# Mutations in a nanobody designed against L-dopachrome isomerase

The target was L-dopachrome isomerase from Marasmiineae.

Target sequence: MPIIELTTNVKAPDAKAFTTALSQKSAEILGMTKYVTVTYKYDESMIFGGTYDPAFTMNVLTVLGIPTEKNAGFSQGFFEFFEKELGVPNDRGYIVFNDPGADRLGYKGTTFNIILASMPSRD

Starting nanobody, numbered sequentially along the chain: EVQLVESGGGLVQTGDSLRLSCAASGSLEVFRLMAWFRQAPGKQRELVARVSADGRTKYADFAKVRFTISRDTAKQTVYLQMSSLRPEDTAVYYCAVIQFPDAYWGQGTQVTVSS

A model of the two together, with the target as the first chain:
């Protein structure tokens, strides 16, 4: 379920290949058995620390809770991936781990809180 | 695939306490929610309590004062401590693990509270 929103001033030569790799890597880092949703935005005008050198910001969004003791490991995995794939140094990005709560996520025309209360049995 | 093993149900008297346990195993994700639901005869299944991956809890209104959900993350086990039981708490209690979009359910454990 996590949603990854990446913004960077580094242009990926093949955006779909990049988002596929990020989706798979994100699942590995986050300990998921299914693919995660990823959006990638290229913004050539992104300024970070007063320069236009390679940089990123990213949101990791979930409504099932993010175990805070695991965030450092998640951060390390993502920063290593972006240094390798985008050439961004590990001091030129921020990752926000967000949990707005199940009553603030829409899915299937309703809220996730309502869906959780009525989920059917699976044998 | 996730398997759930529930225990702790039984026949008790009004005012008694009871502790339900649910051990989860299999393909467990970091971002999982664990919950207790109940279903009384002729009624729809309803949430009792849930605990998210970061330990935050939520309770149904009827459960807020008398029931406590907790977990042991090392054992992948969730508990429901029920106190001051009443005849209206009589139901089958189900453990659930939610790894969206999938939900996994135990077979249920019967709790019967006599007057």
């Amino acid at each position: 379920m996590p949603i990854i929103e990446l913004t960077t001033n580094v242009k990926a030569p093949d955006a779909k290949a990049f988002t596929t790799a990020l989706s798979q890597k994100s699942a590995e880092i986050l300990g998921m058995t299914k693919y995660v949703t990823v959006t990638y935005k290229y913004d050539e005008s992104m300024i970070f620390g007063g320069t236009y050198d390679p940089a990123f910001t990213m949101n990791v969004l979930t409504v099932l809770g993010i175990p805070t003791e695991k965030n450092a490991g998640f951060s390390q995995g993502f920063f290593e991936f972006f240094e390798k794939e985008l050439g961004v140094p590990n001091d030129r990005g921020y990752i926000v781990f967000n949990d707005p709560g199940a009553d603030r996520l829409g899915y299937k025309g309703t809220t996730f809180n309502i869906i959780l209360a009525s989920m059917p049995s699976r044998d | 695939e996730v398997q759930l093993v529930e225990s702790g149900g039984g026949l008790v008297q009004t005012g008694d306490s009871l502790r339900l346990s649910c051990a989860a195993s299999g393909s467990l994700e970091v971002f999982r929610l664990m919950a207790w639901f109940r279903q009384a005869p002729g009624k729809q299944r309803e949430l009792v309590a849930r605990v998210s991956a970061d330990g935050r809890t939520k309770y149904a209104d009827f459960a807020k004062v008398r029931f406590t959900i907790s977990r042991d993350t090392a054992k992948q086990t969730v508990y429901l401590q029920m106190s001051s039981l009443r005849p209206e708490d009589t139901a089958v209690y189900y453990c659930a693990v939610i790894q969206f979009p999938d939900a996994y359910w135990g077979q249920g454990t019967q709790v019967t509270v006599s007057s």

All structures and outcomes below were computed, and none was confirmed by experiment.

Mutant 1. Asp54→Tyr, in CDR2, gave a poorer predicted binder than the starting sequence. Asp54 had rested against the target's Gly65, close to the like charge of target Asp99. Tyrosine removed that charge, but its ring may have been too bulky for the site. The mutant could not be placed reliably on the target, so its contacts were unknown.

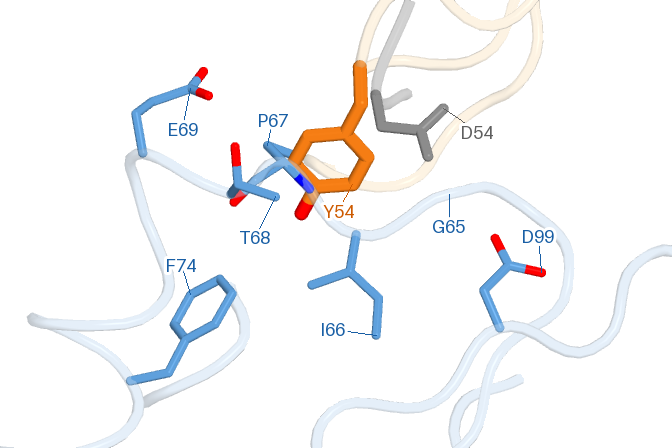
Asp54→Tyr, overlaid on the parent's pose near target Gly65 and Asp99, with the old side chain gray, the new one orange and target residues blue. Only one of the repeated predictions is pictured each time, with dashes for its possible hydrogen bonds; a bond that most other predictions lack is treated as absent in the text.

Mutant 2. With Ser27→Tyr, Glu29→Gln and Phe31→Ser in CDR1, predicted affinity was lower. In the parent sequence, Ser27 only grazed target Thr33, Glu29 hydrogen-bonded to it, and Phe31 lay among target Pro2, Leu30, Met32, Ile66 and Phe74. A small polar serine would suit that nonpolar patch poorly, but the mutant's pose was uncertain and the mutations could not be separated.

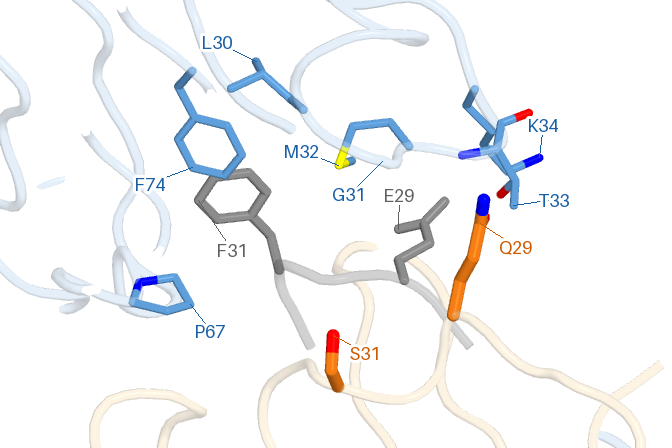
Phe31→Ser and Glu29→Gln, overlaid on the parent's pose beside target Leu30, Met32, Thr33 and Phe74.

Mutant 3. Ala53→Gly and Asp54→Tyr in CDR2, combined with Ala103→Arg in CDR3, ranked worse. Ala53 had made a backbone hydrogen bond with target Leu64 and touched Gly65 and Pro67, while Ala103 lay against the target's nonpolar Met119. No dependable pose emerged. Tyr54 had already been unfavorable alone, so the effects of the other two mutations remained open.

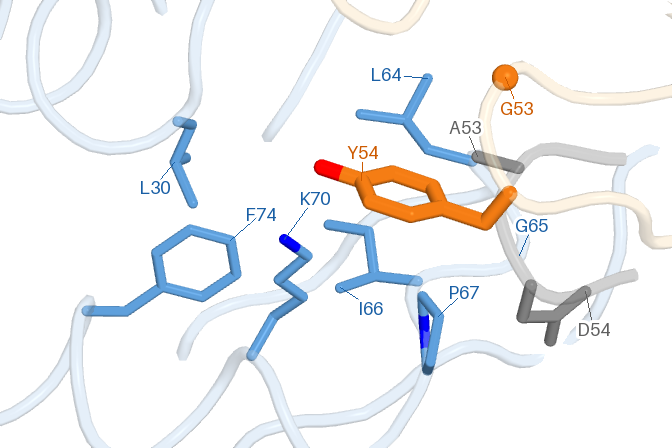
Asp54→Tyr and Ala53→Gly near target Leu64, Gly65 and Pro67.

Mutant 4. Glu29→Gln alone lowered predicted affinity. The glutamate had contacted target Met32 and Thr33, with hydrogen bonds to the latter that included its backbone. Glutamine is similar in size but neutral, which suggested that the charged carboxylate mattered beside this loop, where the target also carries Lys34. The mutant's placement was too uncertain to check this.

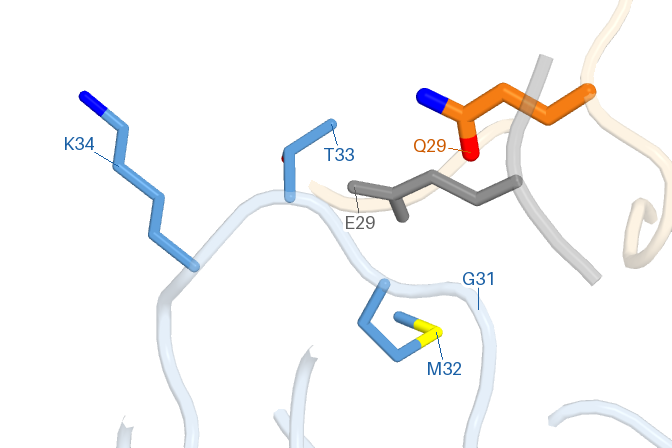
Glu29→Gln beside target Met32, Thr33 and Lys34.

Mutant 5. Val30→Ile, in CDR1, produced a better predicted binder. Valine had touched target Pro67 and Lys70; isoleucine kept both and also reached Phe74, so its extra carbon probably improved the nonpolar fit. Elsewhere, binder Phe37, Ile98 and Phe100 gained contacts with target Leu116, Phe112 and Leu105, respectively, while binder Lys58 lost its hydrogen bond to target Asn113. This mutant became the parent sequence.

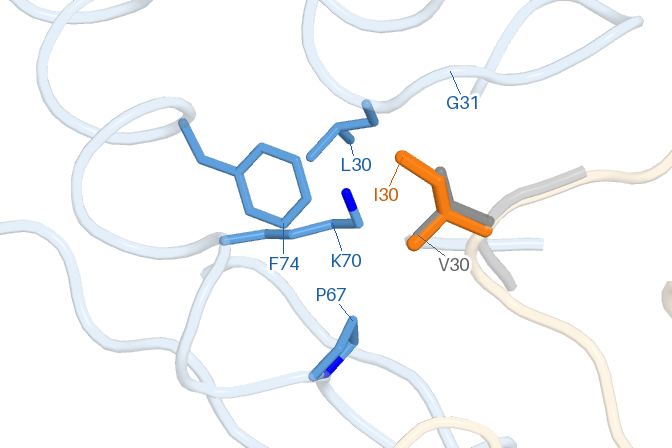
Val30→Ile near target Pro67, Lys70 and Phe74.

Mutant 6. Ser27→Asn, Glu29→Pro and Phe31→Gly together ranked far worse than the new parent sequence. Proline lacks the carboxylate that Glu29 had presented to target Thr33, and glycine offers no side chain to the patch around target Leu30, Met32 and Phe74. Both could also have reshaped CDR1. With no trustworthy pose, these remained inferences, and no single mutation could be blamed.

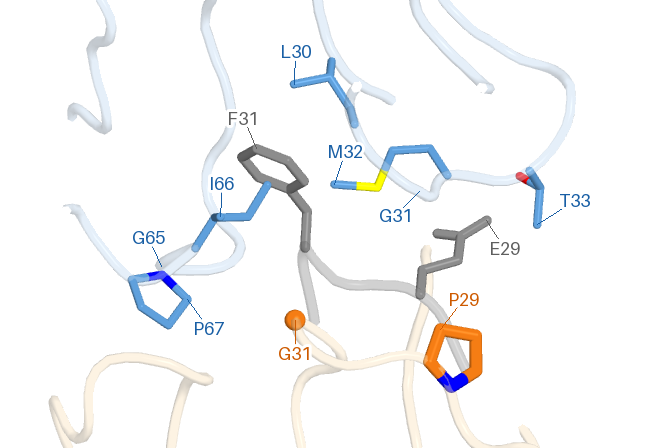
Phe31→Gly and Glu29→Pro near target Leu30, Met32 and Thr33.

Mutant 7. Ser52→Asn, in CDR2, made a poorer predicted binder. Serine had only brushed target Leu64 and Gly65. Asparagine sat more closely against Leu64 but found no hydrogen-bonding partner on the target. Binder Leu33, Phe37 and Ala53 lost contacts with target Leu64, Leu116 and Gly65, respectively, although Phe100, Pro101 and Trp105 gained some. Among these neighbors, the amide may have disturbed the fit without a polar interaction to compensate.

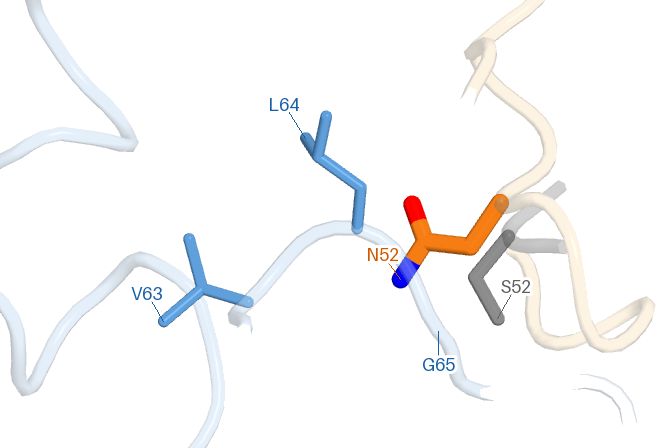
Ser52→Asn beside target Val63, Leu64 and Gly65.

Mutant 8. For Pro101→Trp, in CDR3, predicted affinity was much lower. Proline had touched target Tyr107, and tryptophan additionally reached Met1, Tyr35 and Phe112. However, binder Ile98 lost its contact with Phe112, Phe100 lost Tyr107, and Trp105 lost a hydrogen bond to the backbone of target Met119. The large ring may have displaced its neighbors, or the loop may have needed proline's rigidity.

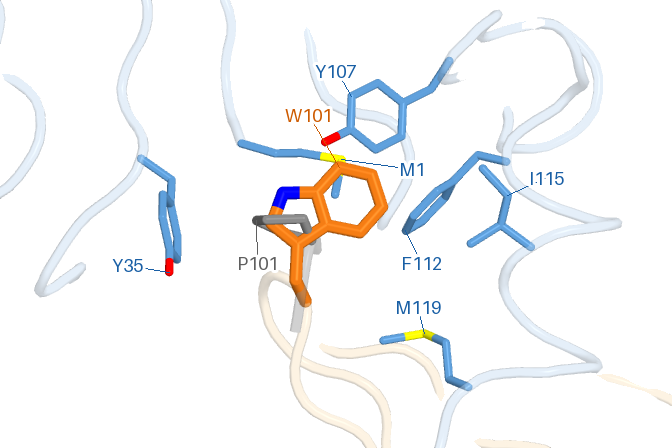
Pro101→Trp among target Met1, Tyr35, Tyr107 and Phe112.

Mutant 9. Asp54→Gly left predicted affinity about the same, and the parent sequence was kept. Glycine removed the charge near target Asp99 but only skimmed the Leu64–Pro67 loop. Binder Glu29 gained a salt bridge with target Lys34, while nonpolar contacts were both gained and lost elsewhere. Relieving the repulsion thus seemed insufficient by itself, and the earlier penalty for tyrosine was more plausibly a matter of bulk.

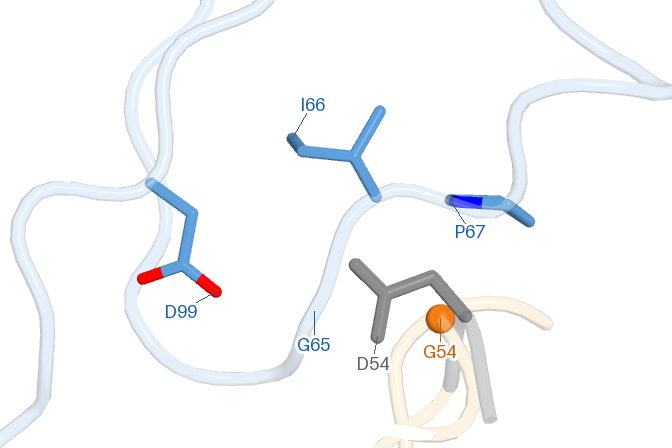
Asp54→Gly near target Gly65, Pro67 and Asp99.

Mutant 10. Leu33→Ile in CDR1, with Ala53→Ser and Asp54→Gly in CDR2, ranked better. Ile33 kept the contact with target Leu64 and exchanged Phe112 for Leu116. Ser53 retained the backbone pairing with Leu64 and added hydrogen bonds to the backbone of Leu64 and Gly65, as a small hydroxyl can against an exposed loop. Gly54 had been neutral alone, so the gain presumably involved Ile33, Ser53 or the combination. All three were carried into the next parent sequence.

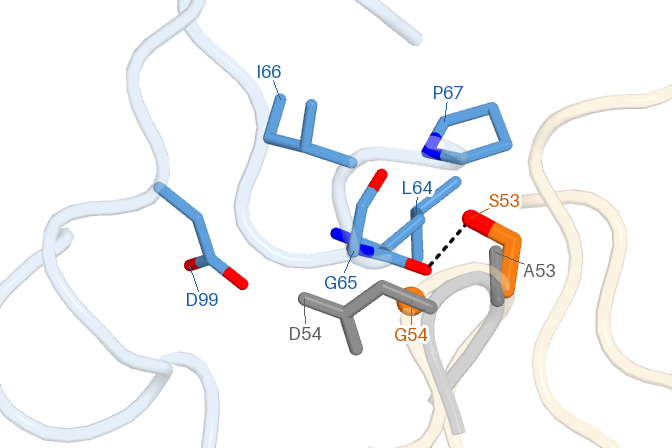
Ala53→Ser and Asp54→Gly along the target's Leu64–Pro67 loop and near Asp99.

Mutant 11. Ser52→His ranked level with the parent sequence and was not retained. Where serine had made only glancing contact, histidine lay against target Leu64 and Gly65 and hydrogen-bonded to Asp99. Binder Ile30 lost a contact with target Gly31. The contacts did not clearly explain why the new bond brought no benefit.

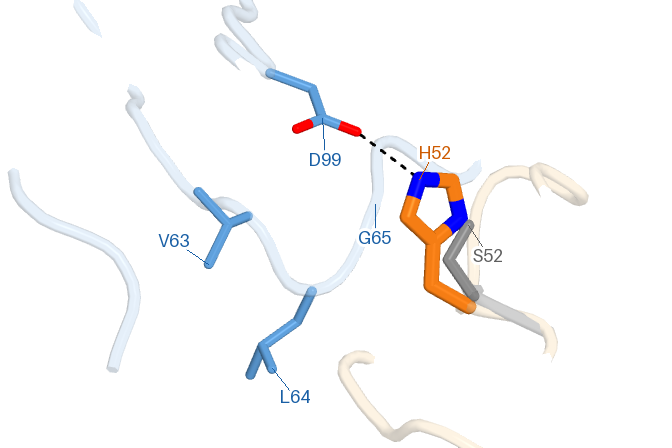
Ser52→His near target Leu64, Gly65 and Asp99.

Mutant 12. Ser52→Asn, now alongside Ile33, Ser53 and Gly54, raised predicted affinity. Like histidine, asparagine contacted target Leu64 and Gly65 and hydrogen-bonded to Asp99, but it also bonded to the backbone of Val63. Binder Arg56 gained a hydrogen bond to the Asp99 backbone, while CDR1 lost contacts with target Pro2, Gly31 and Met32. The contrast with mutant 7 suggested that the altered neighbors let the amide reach its polar partners. This mutant became the parent sequence.

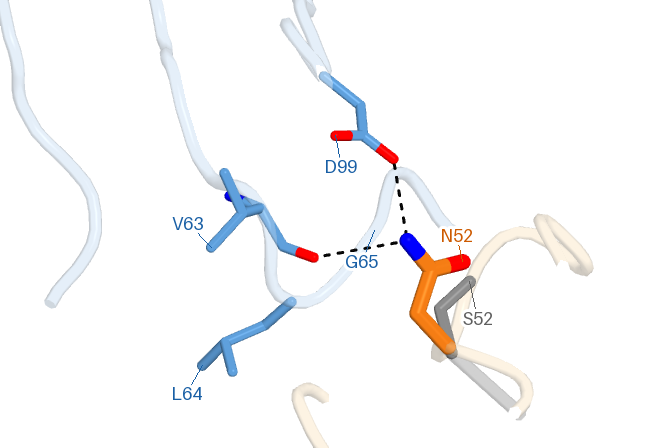
Ser52→Asn near target Val63, Leu64, Gly65 and Asp99.

Mutant 13. Leu28→Ile and Arg32→Asn in CDR1, with Lys58→Tyr in CDR2, made no appreciable difference to the ranking. Neither residue at position 28 had a consistent target contact, and both at position 32 only grazed target Leu64. Tyr58 lay against target Asn113, which lysine had scarcely reached. Binder Ser53 traded its added hydrogen bonds for simple contact with target Gly65. The parent sequence was kept.

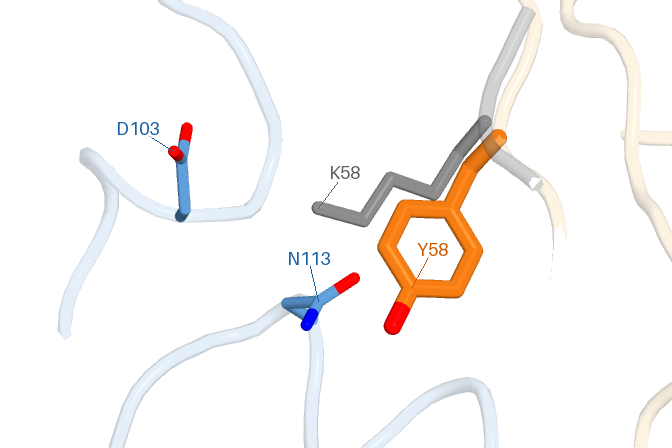
Lys58→Tyr near target Asp103 and Asn113.

Mutant 14. With Arg32→Asn alone, predicted affinity was essentially unchanged, and the mutation was not adopted. Both side chains were marginal to target Leu64, so the positive charge appeared dispensable. Binder Ser53 again lost its added hydrogen bonds to the backbone of target Leu64 and Gly65, which cautioned against crediting those bonds alone for the gain in mutant 10.

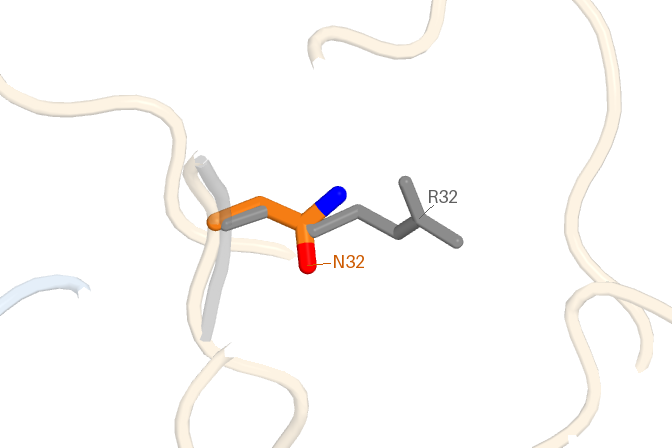
Arg32→Asn, with no target residue close enough to be drawn.

Mutant 15. Leu28→Ile, Phe31→Leu and Lys58→Tyr gave a predicted binder comparable to the parent sequence, which was kept. Phe31 had touched target Leu30, Met32, Thr62, Leu64, Pro67 and Phe74, whereas leucine retained only Leu30 and Leu64. Ile28 stayed clear of the target, and Tyr58 again met target Asn113. A smaller hydrophobic residue thus seemed tolerable at position 31, although the accompanying mutations could have masked a cost.

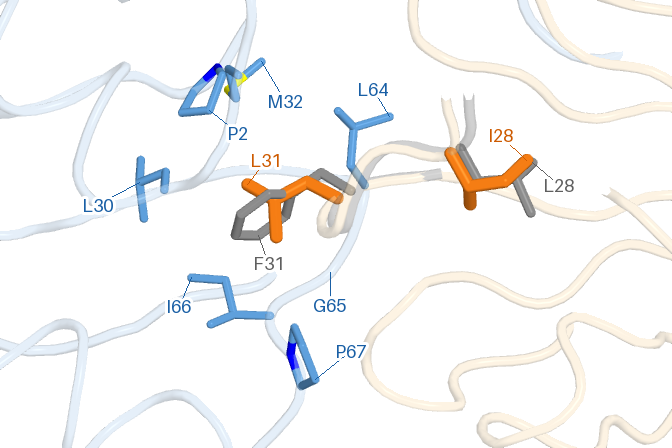
Phe31→Leu and Leu28→Ile near target Leu30, Met32, Leu64 and Pro67.

Mutant 16. Arg50→Glu and Lys58→Ser in CDR2, with Phe100→Leu in CDR3, yielded a far poorer predicted binder. Arg50 had hydrogen-bonded to target Asn113 and leaned on Leu116; glutamate lost the bond and only brushed Ala102 and Leu116. Ser58 gave up lysine's marginal contact with Asn113. Leu100 kept target Met1, Phe112 and Met119 and gained Leu64, but lost Tyr107 and Ile115. Binder Ile33 also lost Leu116, and Ser53 its added hydrogen bonds. The charge reversal and the missing ring were both plausible causes, but neither was isolated.

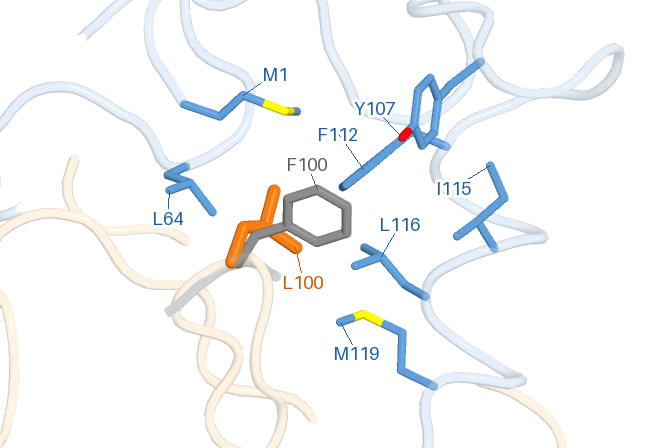
Phe100→Leu among target Met1, Tyr107, Phe112, Ile115 and Met119.

The best design overall was mutant 12, carrying Val30→Ile, Leu33→Ile, Ser52→Asn, Ala53→Ser and Asp54→Gly. It ranked far better than the starting nanobody, and its interface was predicted with confidence.

Final sequence: EVQLVESGGGLVQTGDSLRLSCAASGSLEIFRIMAWFRQAPGKQRELVARVNSGGRTKYADFAKVRFTISRDTAKQTVYLQMSSLRPEDTAVYYCAVIQFPDAYWGQGTQVTVSS

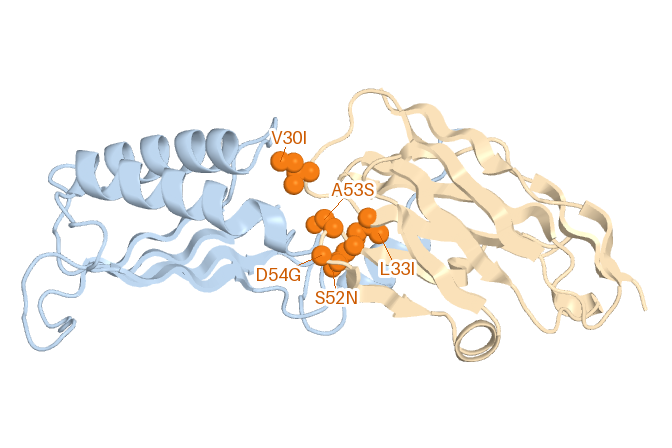
The final complex, with the target pale blue, the binder pale orange and side chains that differ from the start shown as orange spheres.

The predictions favored nonpolar contact in two regions of this target. Around target Leu30, Pro67 and Phe74, they preferred isoleucine to valine at binder position 30 and accepted phenylalanine or leucine at 31. The surface formed by target Met1, Tyr107, Phe112, Ile115, Leu116 and Met119 was covered by binder Ile33, Ile98, Phe100, Ala103 and Trp105, although these were not tested singly.

At the target's Val63–Gly65 loop and Asp99, the predictions favored compact hydrogen-bonding residues: binder Asn52 and Ser53, next to Gly54, with Arg56 supplying a salt bridge. Asn52 helped only once Ile33, Ser53 and Gly54 were present. The favored design also kept binder Glu29 at target Thr33, Arg50 at Asn113 and Asp102 at Lys34, while positions 28, 32 and 58 tolerated some change.

The predictions disfavored glutamine at binder position 29, tyrosine at 54 and tryptophan at 101, as well as combinations that stripped the hydrophobic side chain from 31 or replaced Arg50 and Phe100 together. Additional contacts from a bulky residue were no guarantee of higher predicted affinity.